The target is a DUF1871 family protein from Alphaproteobacteria, or possibly a single domain of one. The binder is a helical miniprotein of 93 residues.

Target sequence: MTVNFRSVRAILWRDWDPIGCGVPEDEYDDYVPPVVAMLTQGKTRADVADYLRVTAAETIACPVSEEKLALVLDKLFALKGTNA

Starting binder: GRIIRALQEMRDRMLELARRELSEEDAREVAIGFQQRAARVLGARGWPSEDEELEAAAEELLEEGERTFREHPRVVERAGPRRVIRILAEALQ

Computed backbone of the complex, before any changes:
């Protein structure tokens, strides 16, 4: 398993980025551990999608499109498939 | 992080103002919309650190807000640049 804090942080900052306004690389760090935990625990794509969708829409108040979310999820779940 | 906390505070203070004129549901929509526009305006300008920058950002935010809050003009008028500056200053400290 190659799911770790640094890899998930990069995806949230580069690809999820609900604010979209040049936030610092660590801005979304509060959301990294829950995503790492969900991926490590084998939660479904729908579970992780729901967390990120609700967090962007309600906590951050900057909803993300389903197209962006799908790309984010593709990258997050690809981390599980990149073992050496 | 710090930016999300500042934006949440701006949303919460706008919600307090909007509740005086609107139902709870409508007030939340106005406050969330304000937060979204604040993020875009402030991010594009850089996060203000000087009083002059805060004032300019607040004026720009209100100008953009008028186009978006046209259904709720009393809330925008009630907020005013002085209250927006105060919200920004408190959130950045």

The site on the target combines helical residues (Glu27, Tyr28, Asp30, Tyr31, Thr59 and Ile60) with loop residues (Ile19, Cys21, Gly22, Val23, Pro24, Ala61 and Cys62). All structures and changes in binding described here come from computation, and none has been checked by experiment.

In the starting model, the binder's Gly1, Ile3 and Ile4 hydrogen-bond through their backbone to the target's Glu27, and the two isoleucines lie against the surrounding surface. The binder's Gln8, Gln35 and Gln36 hydrogen-bond to the backbone of target Thr59, Ile60 and Ala61, respectively. Each round applies a set of swaps to the baseline, meaning the best design so far, and is compared with it.

## Round 1: I3Q/Q35S

With I3Q/Q35S, predicted affinity falls. In the baseline, binder Ile3 in helix 1 rests against the target's Val23, Pro24 and Glu27, while binder Gln35 in helix 2 bonds to the backbone of target Ile60 and touches Ala61. The variant cannot be placed reliably, so its contacts are unknown. Glutamine is probably a poor partner for valine and proline, and serine may be too short to keep the hydrogen bond, but the two effects cannot be separated. The starting design remains the baseline.

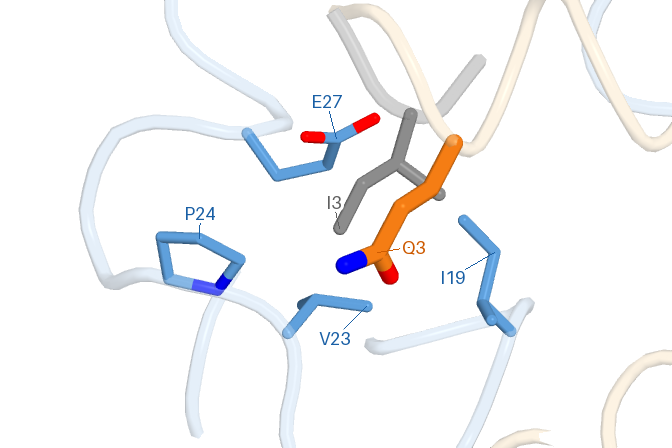
I3Q beside target Ile19, Val23, Pro24 and Glu27, with the old side chain in gray, the new one in orange and target residues in blue. These views use one predicted model apiece and draw its polar contacts as dashes; the text follows the consensus of the predictions, so the two can differ.

## Round 2: I4K/R11L

I4K/R11L is expected to be a weaker binder. Both positions are in helix 1, where Ile4 nestles among the target's Glu27, Tyr28, Tyr31 and Ile60, and Arg11 only grazes target Glu58 and Thr59. No dependable pose emerges for the variant. Lysine might look attractive next to a glutamate, but here it would probably put a charge against aromatic rings and an isoleucine. Losing the arginine could also contribute, and neither swap is kept.

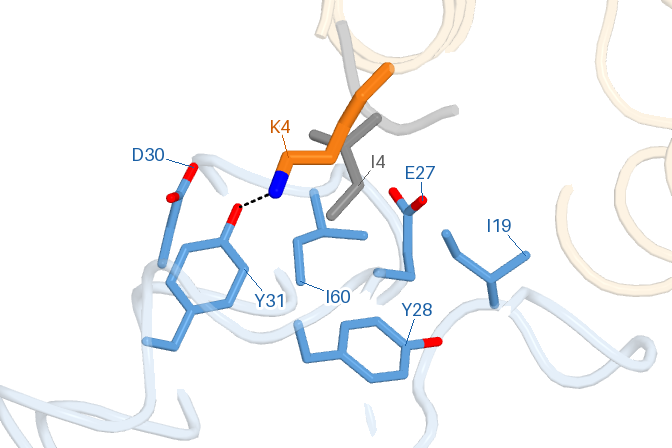
I4K among target Ile19, Glu27, Tyr28, Asp30, Tyr31 and Ile60.

## Round 3: G1K/Q8Y

Predicted affinity drops with G1K/Q8Y. Binder Gly1, just ahead of helix 1, uses its backbone to bond to both the backbone and the side chain of target Glu27. Binder Gln8, further along that helix, bonds to the backbone of target Thr59. The variant's position on the target is uncertain. A side chain at position 1 may disturb the close approach to Glu27, and a rigid tyrosine ring is unlikely to put a hydrogen-bond donor where glutamine does. The baseline stands.

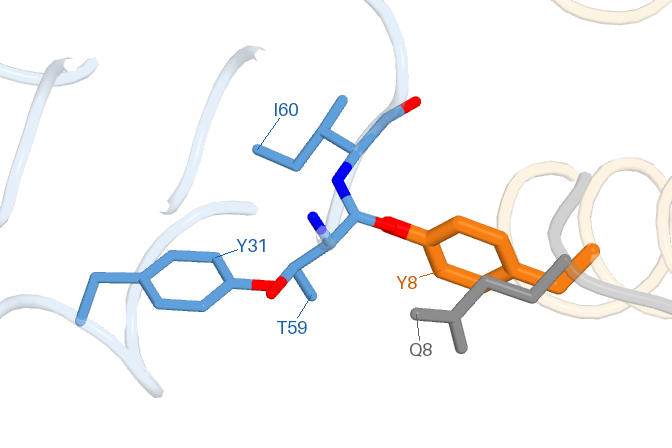
Q8Y near target Tyr31, Thr59 and Ile60, with the variant laid onto the earlier design's pose.

## Round 4: G1S/I4M/R40E/G43N

The combination G1S/I4M/R40E/G43N lowers predicted affinity. It alters the binder's Gly1 and Ile4, both engaged with target Glu27, along with Arg40 and Gly43 in helix 2, which skim target Cys21. Again the model settles on no clear binding mode. Methionine keeps position 4 hydrophobic but lacks isoleucine's compact, branched shape, and R40E adds negative charge near an already acidic target. These are only possible causes, and all four swaps are dropped.

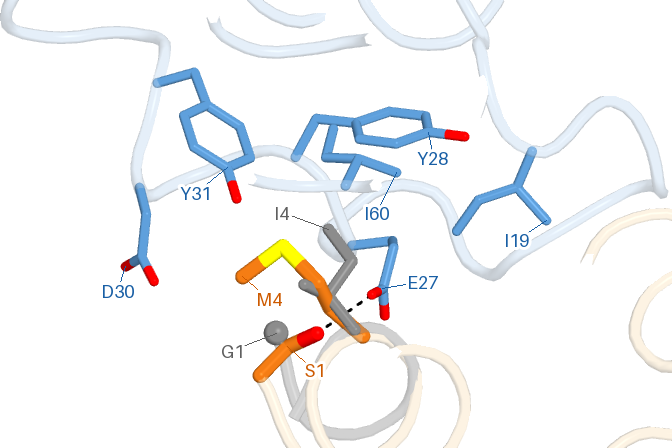
I4M and G1S with target Ile19, Glu27, Tyr28, Asp30, Tyr31 and Ile60.

## Round 5: L7M/A39S

For L7M/A39S, predicted affinity rises sharply. Binder Leu7 in helix 1 has only a glancing contact with target Ile19, and the methionine replacing it has no consistent target contact. In helix 2, Ser39 brushes target Ile19 and Cys21 much as Ala39 does. Meanwhile, the binder's Gln35 and Gln36 stop packing against target Ala61. These contacts do not explain the gain, although a flexible methionine might let the binder's helices settle more comfortably. This variant becomes the baseline.

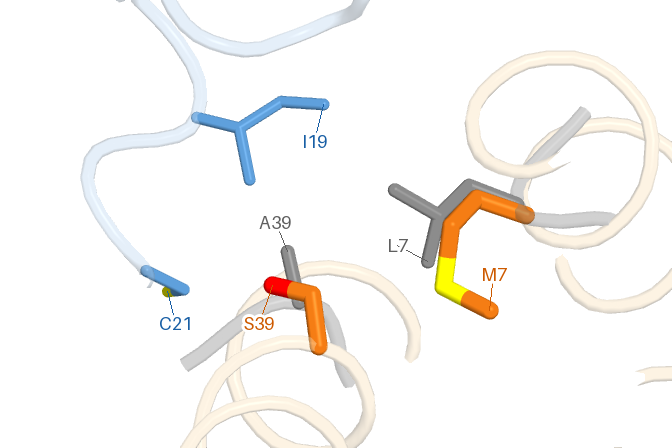
A39S and L7M near target Ile19 and Cys21.

## Round 6: E16R/S39A

E16R/S39A is expected to bind more strongly. Binder position 16, in helix 1, makes no lasting target contact as either residue, and the restored Ala39 keeps its light touch on target Ile19 and Cys21. The visible change is elsewhere: binder Met7 now sits against target Ile19.

Arginine may suit the acidic target better at long range, and alanine favors a helix more than serine does, so either swap could help. The result also suggests that the previous gain did not depend on Ser39. The new baseline carries L7M and E16R, with position 39 back to alanine.

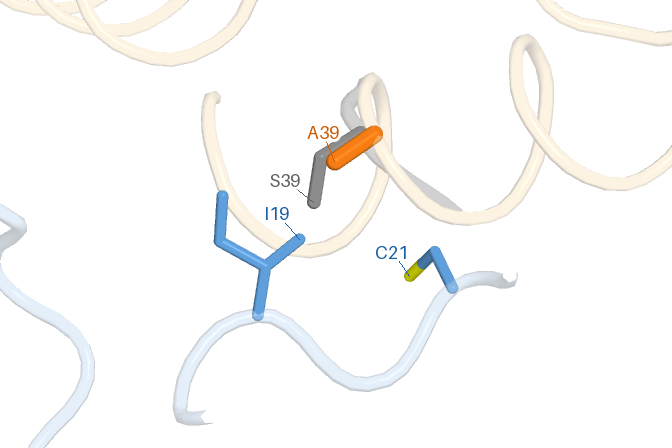
S39A next to target Ile19 and Cys21.

## Round 7: G1N/Q36Y

G1N/Q36Y brings a large fall in predicted affinity. The swaps replace binder Gly1, with its backbone bonds to target Glu27, and binder Gln36 in helix 2, which bonds to the backbone of target Ala61. The variant has no trustworthy pose. As in round 3, a glycine gains a side chain and a glutamine becomes a bulky ring, so hydrogen bonds in two separate parts of the site may be disturbed together. Both swaps are discarded.

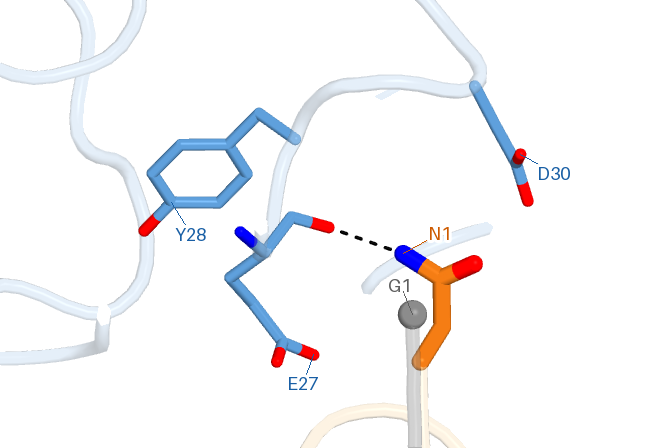
G1N beside target Glu27, Tyr28 and Asp30.

## Round 8: I4L/M7F

I4L/M7F is expected to be a much weaker binder. In the current baseline, binder Ile4 contacts target Ile19 as well as Glu27, Tyr28, Tyr31 and Ile60, and binder Met7 also leans on Ile19. The variant cannot be docked with any certainty. Since both replacements are hydrophobic, shape is the likelier problem: leucine branches at a different carbon from isoleucine, and phenylalanine is wider and stiffer than methionine. The baseline keeps Ile4 and Met7.

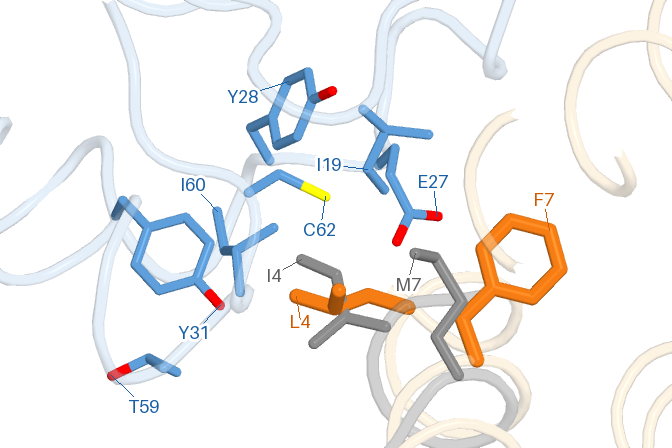
I4L and M7F with target Ile19, Glu27, Tyr28, Tyr31, Thr59, Ile60 and Cys62.

## Round 9: D12E/E64L/F69L/E90R

Predicted affinity rises with D12E/E64L/F69L/E90R. Binder position 12 is in helix 1, positions 64 and 69 are in helix 3, and position 90 is in helix 5. None holds a contact with the target before or after, so the interface offers no direct explanation. Glutamate generally suits a helix better than aspartate, and E64L and E90R make the binder less negative, so a steadier fold or less charge repulsion is plausible. No single swap can be credited, and all four enter the baseline.

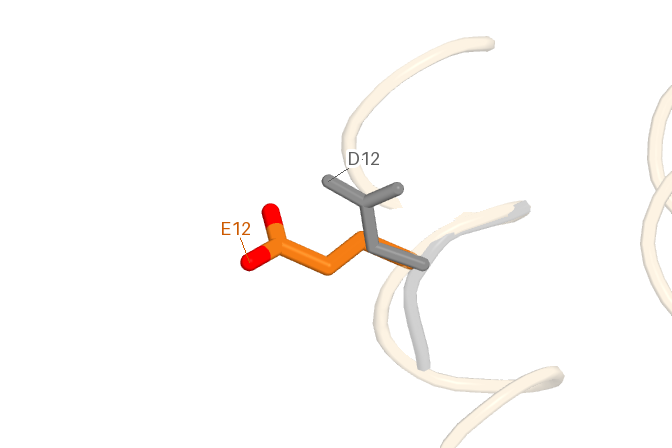
D12E on the binder, with no target residue close enough to be drawn.

## Round 10: R11Y/I32L

R11Y/I32L is expected to bind more weakly. By now binder Arg11 lies against target Ala61, and tyrosine loses that contact. In helix 2, Leu32 only grazes target Ala61, just as Ile32 does. The binder's Gln35 and Gln36, though unchanged, lose their hydrogen bonds to the backbone of target Ile60 and Ala61. Arginine's long, flexible chain may help seat this edge of the interface, though the change at position 32 could also nudge the nearby glutamines. Neither swap is retained.

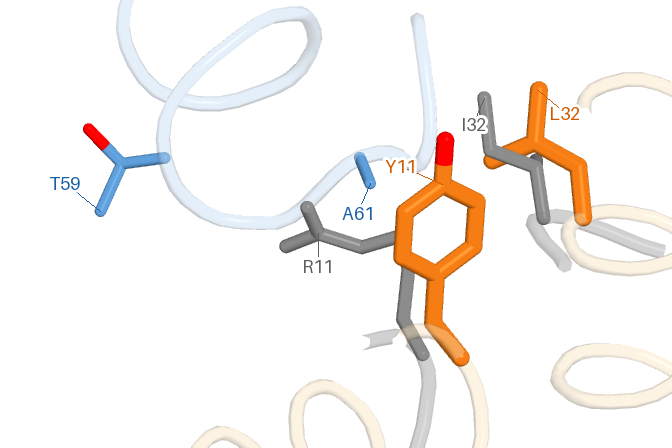
R11Y and I32L near target Thr59 and Ala61.

## Round 11: G1P/G43S

With G1P/G43S, predicted affinity goes down. Binder Pro1 lies against target Glu27 and Asp30 but lacks glycine's backbone hydrogen bonds to Glu27. Binder Ser43 turns a faint contact with target Cys21 into a closer one and bonds to its backbone, while binder Gln35 loses its bond to target Ile60. The added contacts apparently do not make up for the lost hydrogen bonds, so the baseline is unchanged.

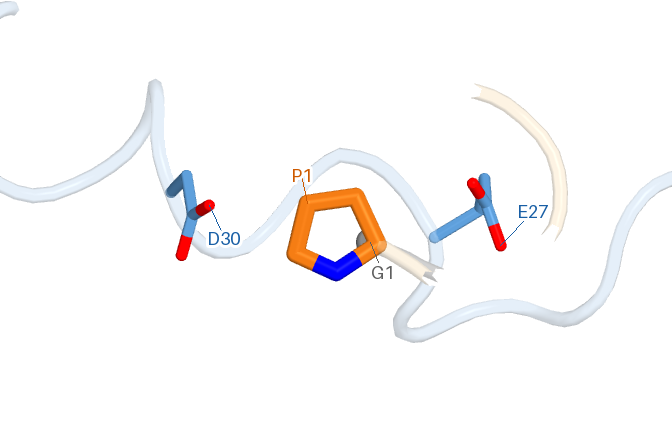
G1P against target Glu27 and Asp30.

## Round 12: R2E/A39G

Predicted affinity falls steeply for R2E/A39G. Binder position 2, at the start of helix 1, has only marginal contact with target Glu27 as either residue. Binder Gly39 still brushes target Cys21 but no longer reaches Ile19. Such small contact changes hardly account for the size of the loss. More likely, Glu2 is repelled by the acidic surface around target Glu27, glycine loosens helix 2, or both. The swaps are set aside.

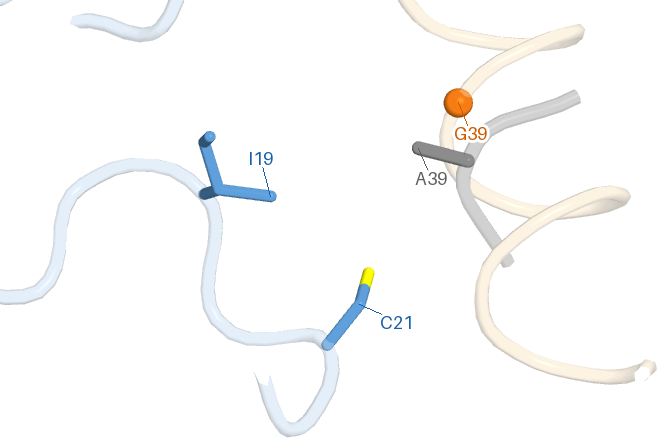
A39G near target Ile19 and Cys21.

## Round 13: I4K/W47F

I4K/W47F is expected to bind far more weakly. Lysine again replaces the binder isoleucine lodged among target Ile19, Tyr28, Tyr31 and Ile60. Binder Trp47, in the loop after helix 2, bonds to the backbone of target Cys21 and rests on Val23. No reliable complex is found for the variant. Phenylalanine lacks tryptophan's ring NH and so cannot make that side-chain hydrogen bond, which may compound a poorly placed lysine. The baseline stays as it is.

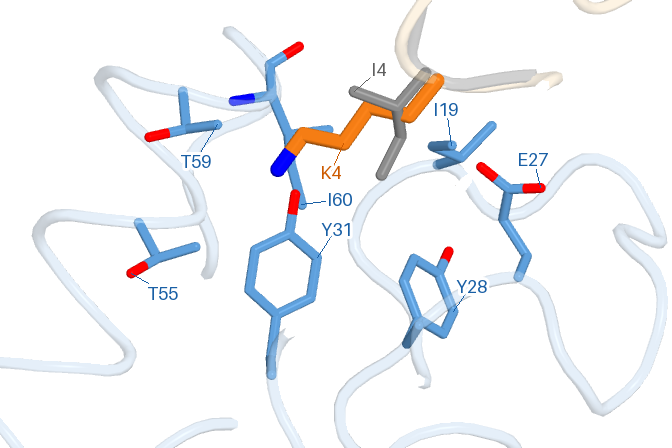
I4K among target Ile19, Glu27, Tyr28, Tyr31, Thr59 and Ile60, with the variant laid onto the earlier design's pose.

## Round 14: R2E/M7R/Q8K/Q36I

R2E/M7R/Q8K/Q36I cuts predicted affinity heavily. In the baseline, binder Arg2 skims target Glu27, Met7 contacts target Ile19, and Gln8 and Gln36 bond to the backbone of target Thr59 and Ala61. How the variant would sit is unresolved. It would place a negative charge near a glutamate and a positive one against an isoleucine, while replacing both glutamine amides. Any of these could be costly, and none is carried forward.

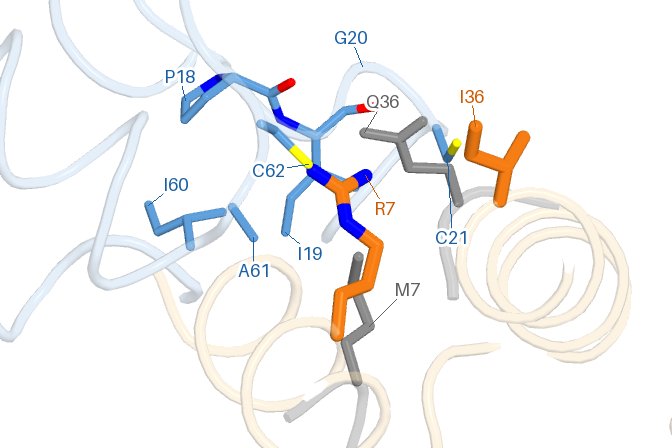
Q36I and M7R near target Ile19, Cys21, Ile60, Ala61 and Cys62, with the variant laid onto the earlier design's pose.

## Round 15: A39S/G43P

A39S/G43P is expected to be a considerably weaker binder. Binder Pro43 presses on target Cys21, and the pose shifts, so that position 39 grazes target Ala61 and Cys62 instead of Ile19 and Cys21. Binder Arg2 gains a backbone bond to target Glu27, and binder Gln35 gains contacts with target Thr59 and Ala61. However, the binder's Ile3, Met7 and Gln8 lose their contacts with target Pro24, Ile19 and Thr59, respectively.

Ser39 is part of the favorable variant in round 5, which makes proline the likelier cause, probably through distortion of helix 2. The variant is dropped.

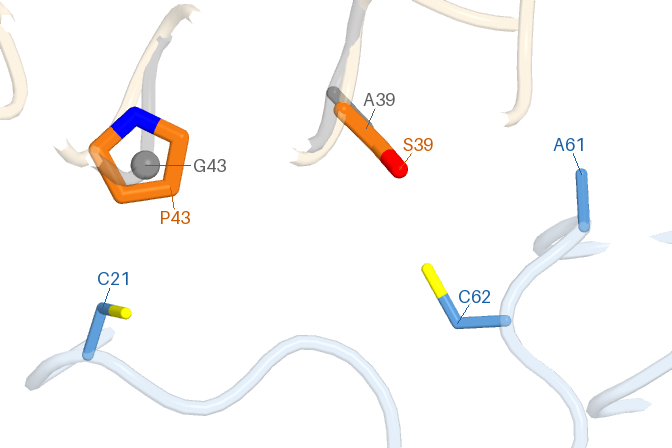
A39S and G43P near target Cys21, Ala61 and Cys62, with the old binder laid onto the new pose.

## Round 16: M7W/R40F

M7W/R40F sends predicted affinity down sharply. Binder Trp7 fails to keep methionine's contact with target Ile19, and Phe40 only skims target Cys21, which Arg40 lies firmly against. Both larger rings thus end up making less contact. They may be too rigid to follow this loop surface, and R40F also removes a positive charge. The baseline does not change.

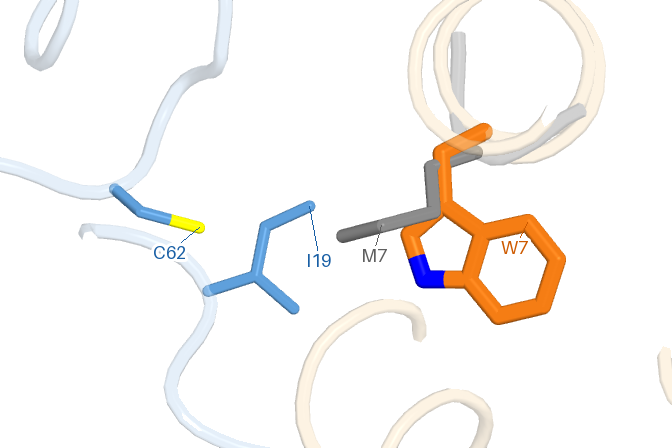
M7W near target Ile19 and Cys62.

## What this target wants from a binder

The best design is the one from round 9, carrying L7M/D12E/E16R/E64L/F69L/E90R. It is predicted to bind much more strongly than the start, and its interface is modelled with confidence.

Final binder: GRIIRAMQEMRERMLRLARRELSEEDAREVAIGFQQRAARVLGARGWPSEDEELEAAAEELLELGERTLREHPRVVERAGPRRVIRILARALQ

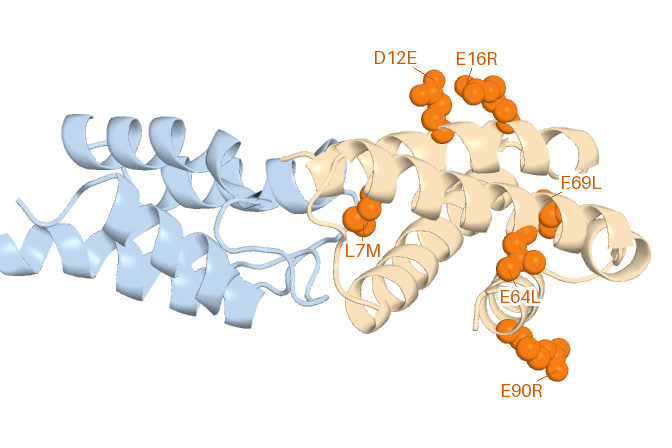
The whole final complex, with the target in pale blue, the binder in pale orange and side chains that differ from the start as orange spheres.

Because the swaps come in groups, preferences at single positions are inferences. The predictions favor a binder whose first helix presents its backbone to target Glu27, with glycine at position 1. They favor branched hydrophobic side chains just after it: Ile3 against target Val23 and Pro24, and Ile4 among target Ile19, Tyr28, Tyr31 and Ile60. At binder position 7, a flexible methionine appears to suit target Ile19.

Around that core, the favored design bonds to the target's backbone, using Gln8, Gln35 and Gln36 for Thr59, Ile60 and Ala61, and Trp47 for Cys21. The binder's Arg11 and Arg40 lay long side chains against target Ala61 and Cys21, while Ala39 and Gly43 stay small beside the Cys21 loop.

The predictions argue against charged residues at binder positions 4 and 7, aromatic rings in place of the contacting methionine, glutamines or arginines, acidic residues at positions 2 and 40, and new glycines or prolines in helix 2. They favor keeping the existing hydrogen bonds and close fit, and looking for further gains away from the interface, possibly through a steadier, less negatively charged binder.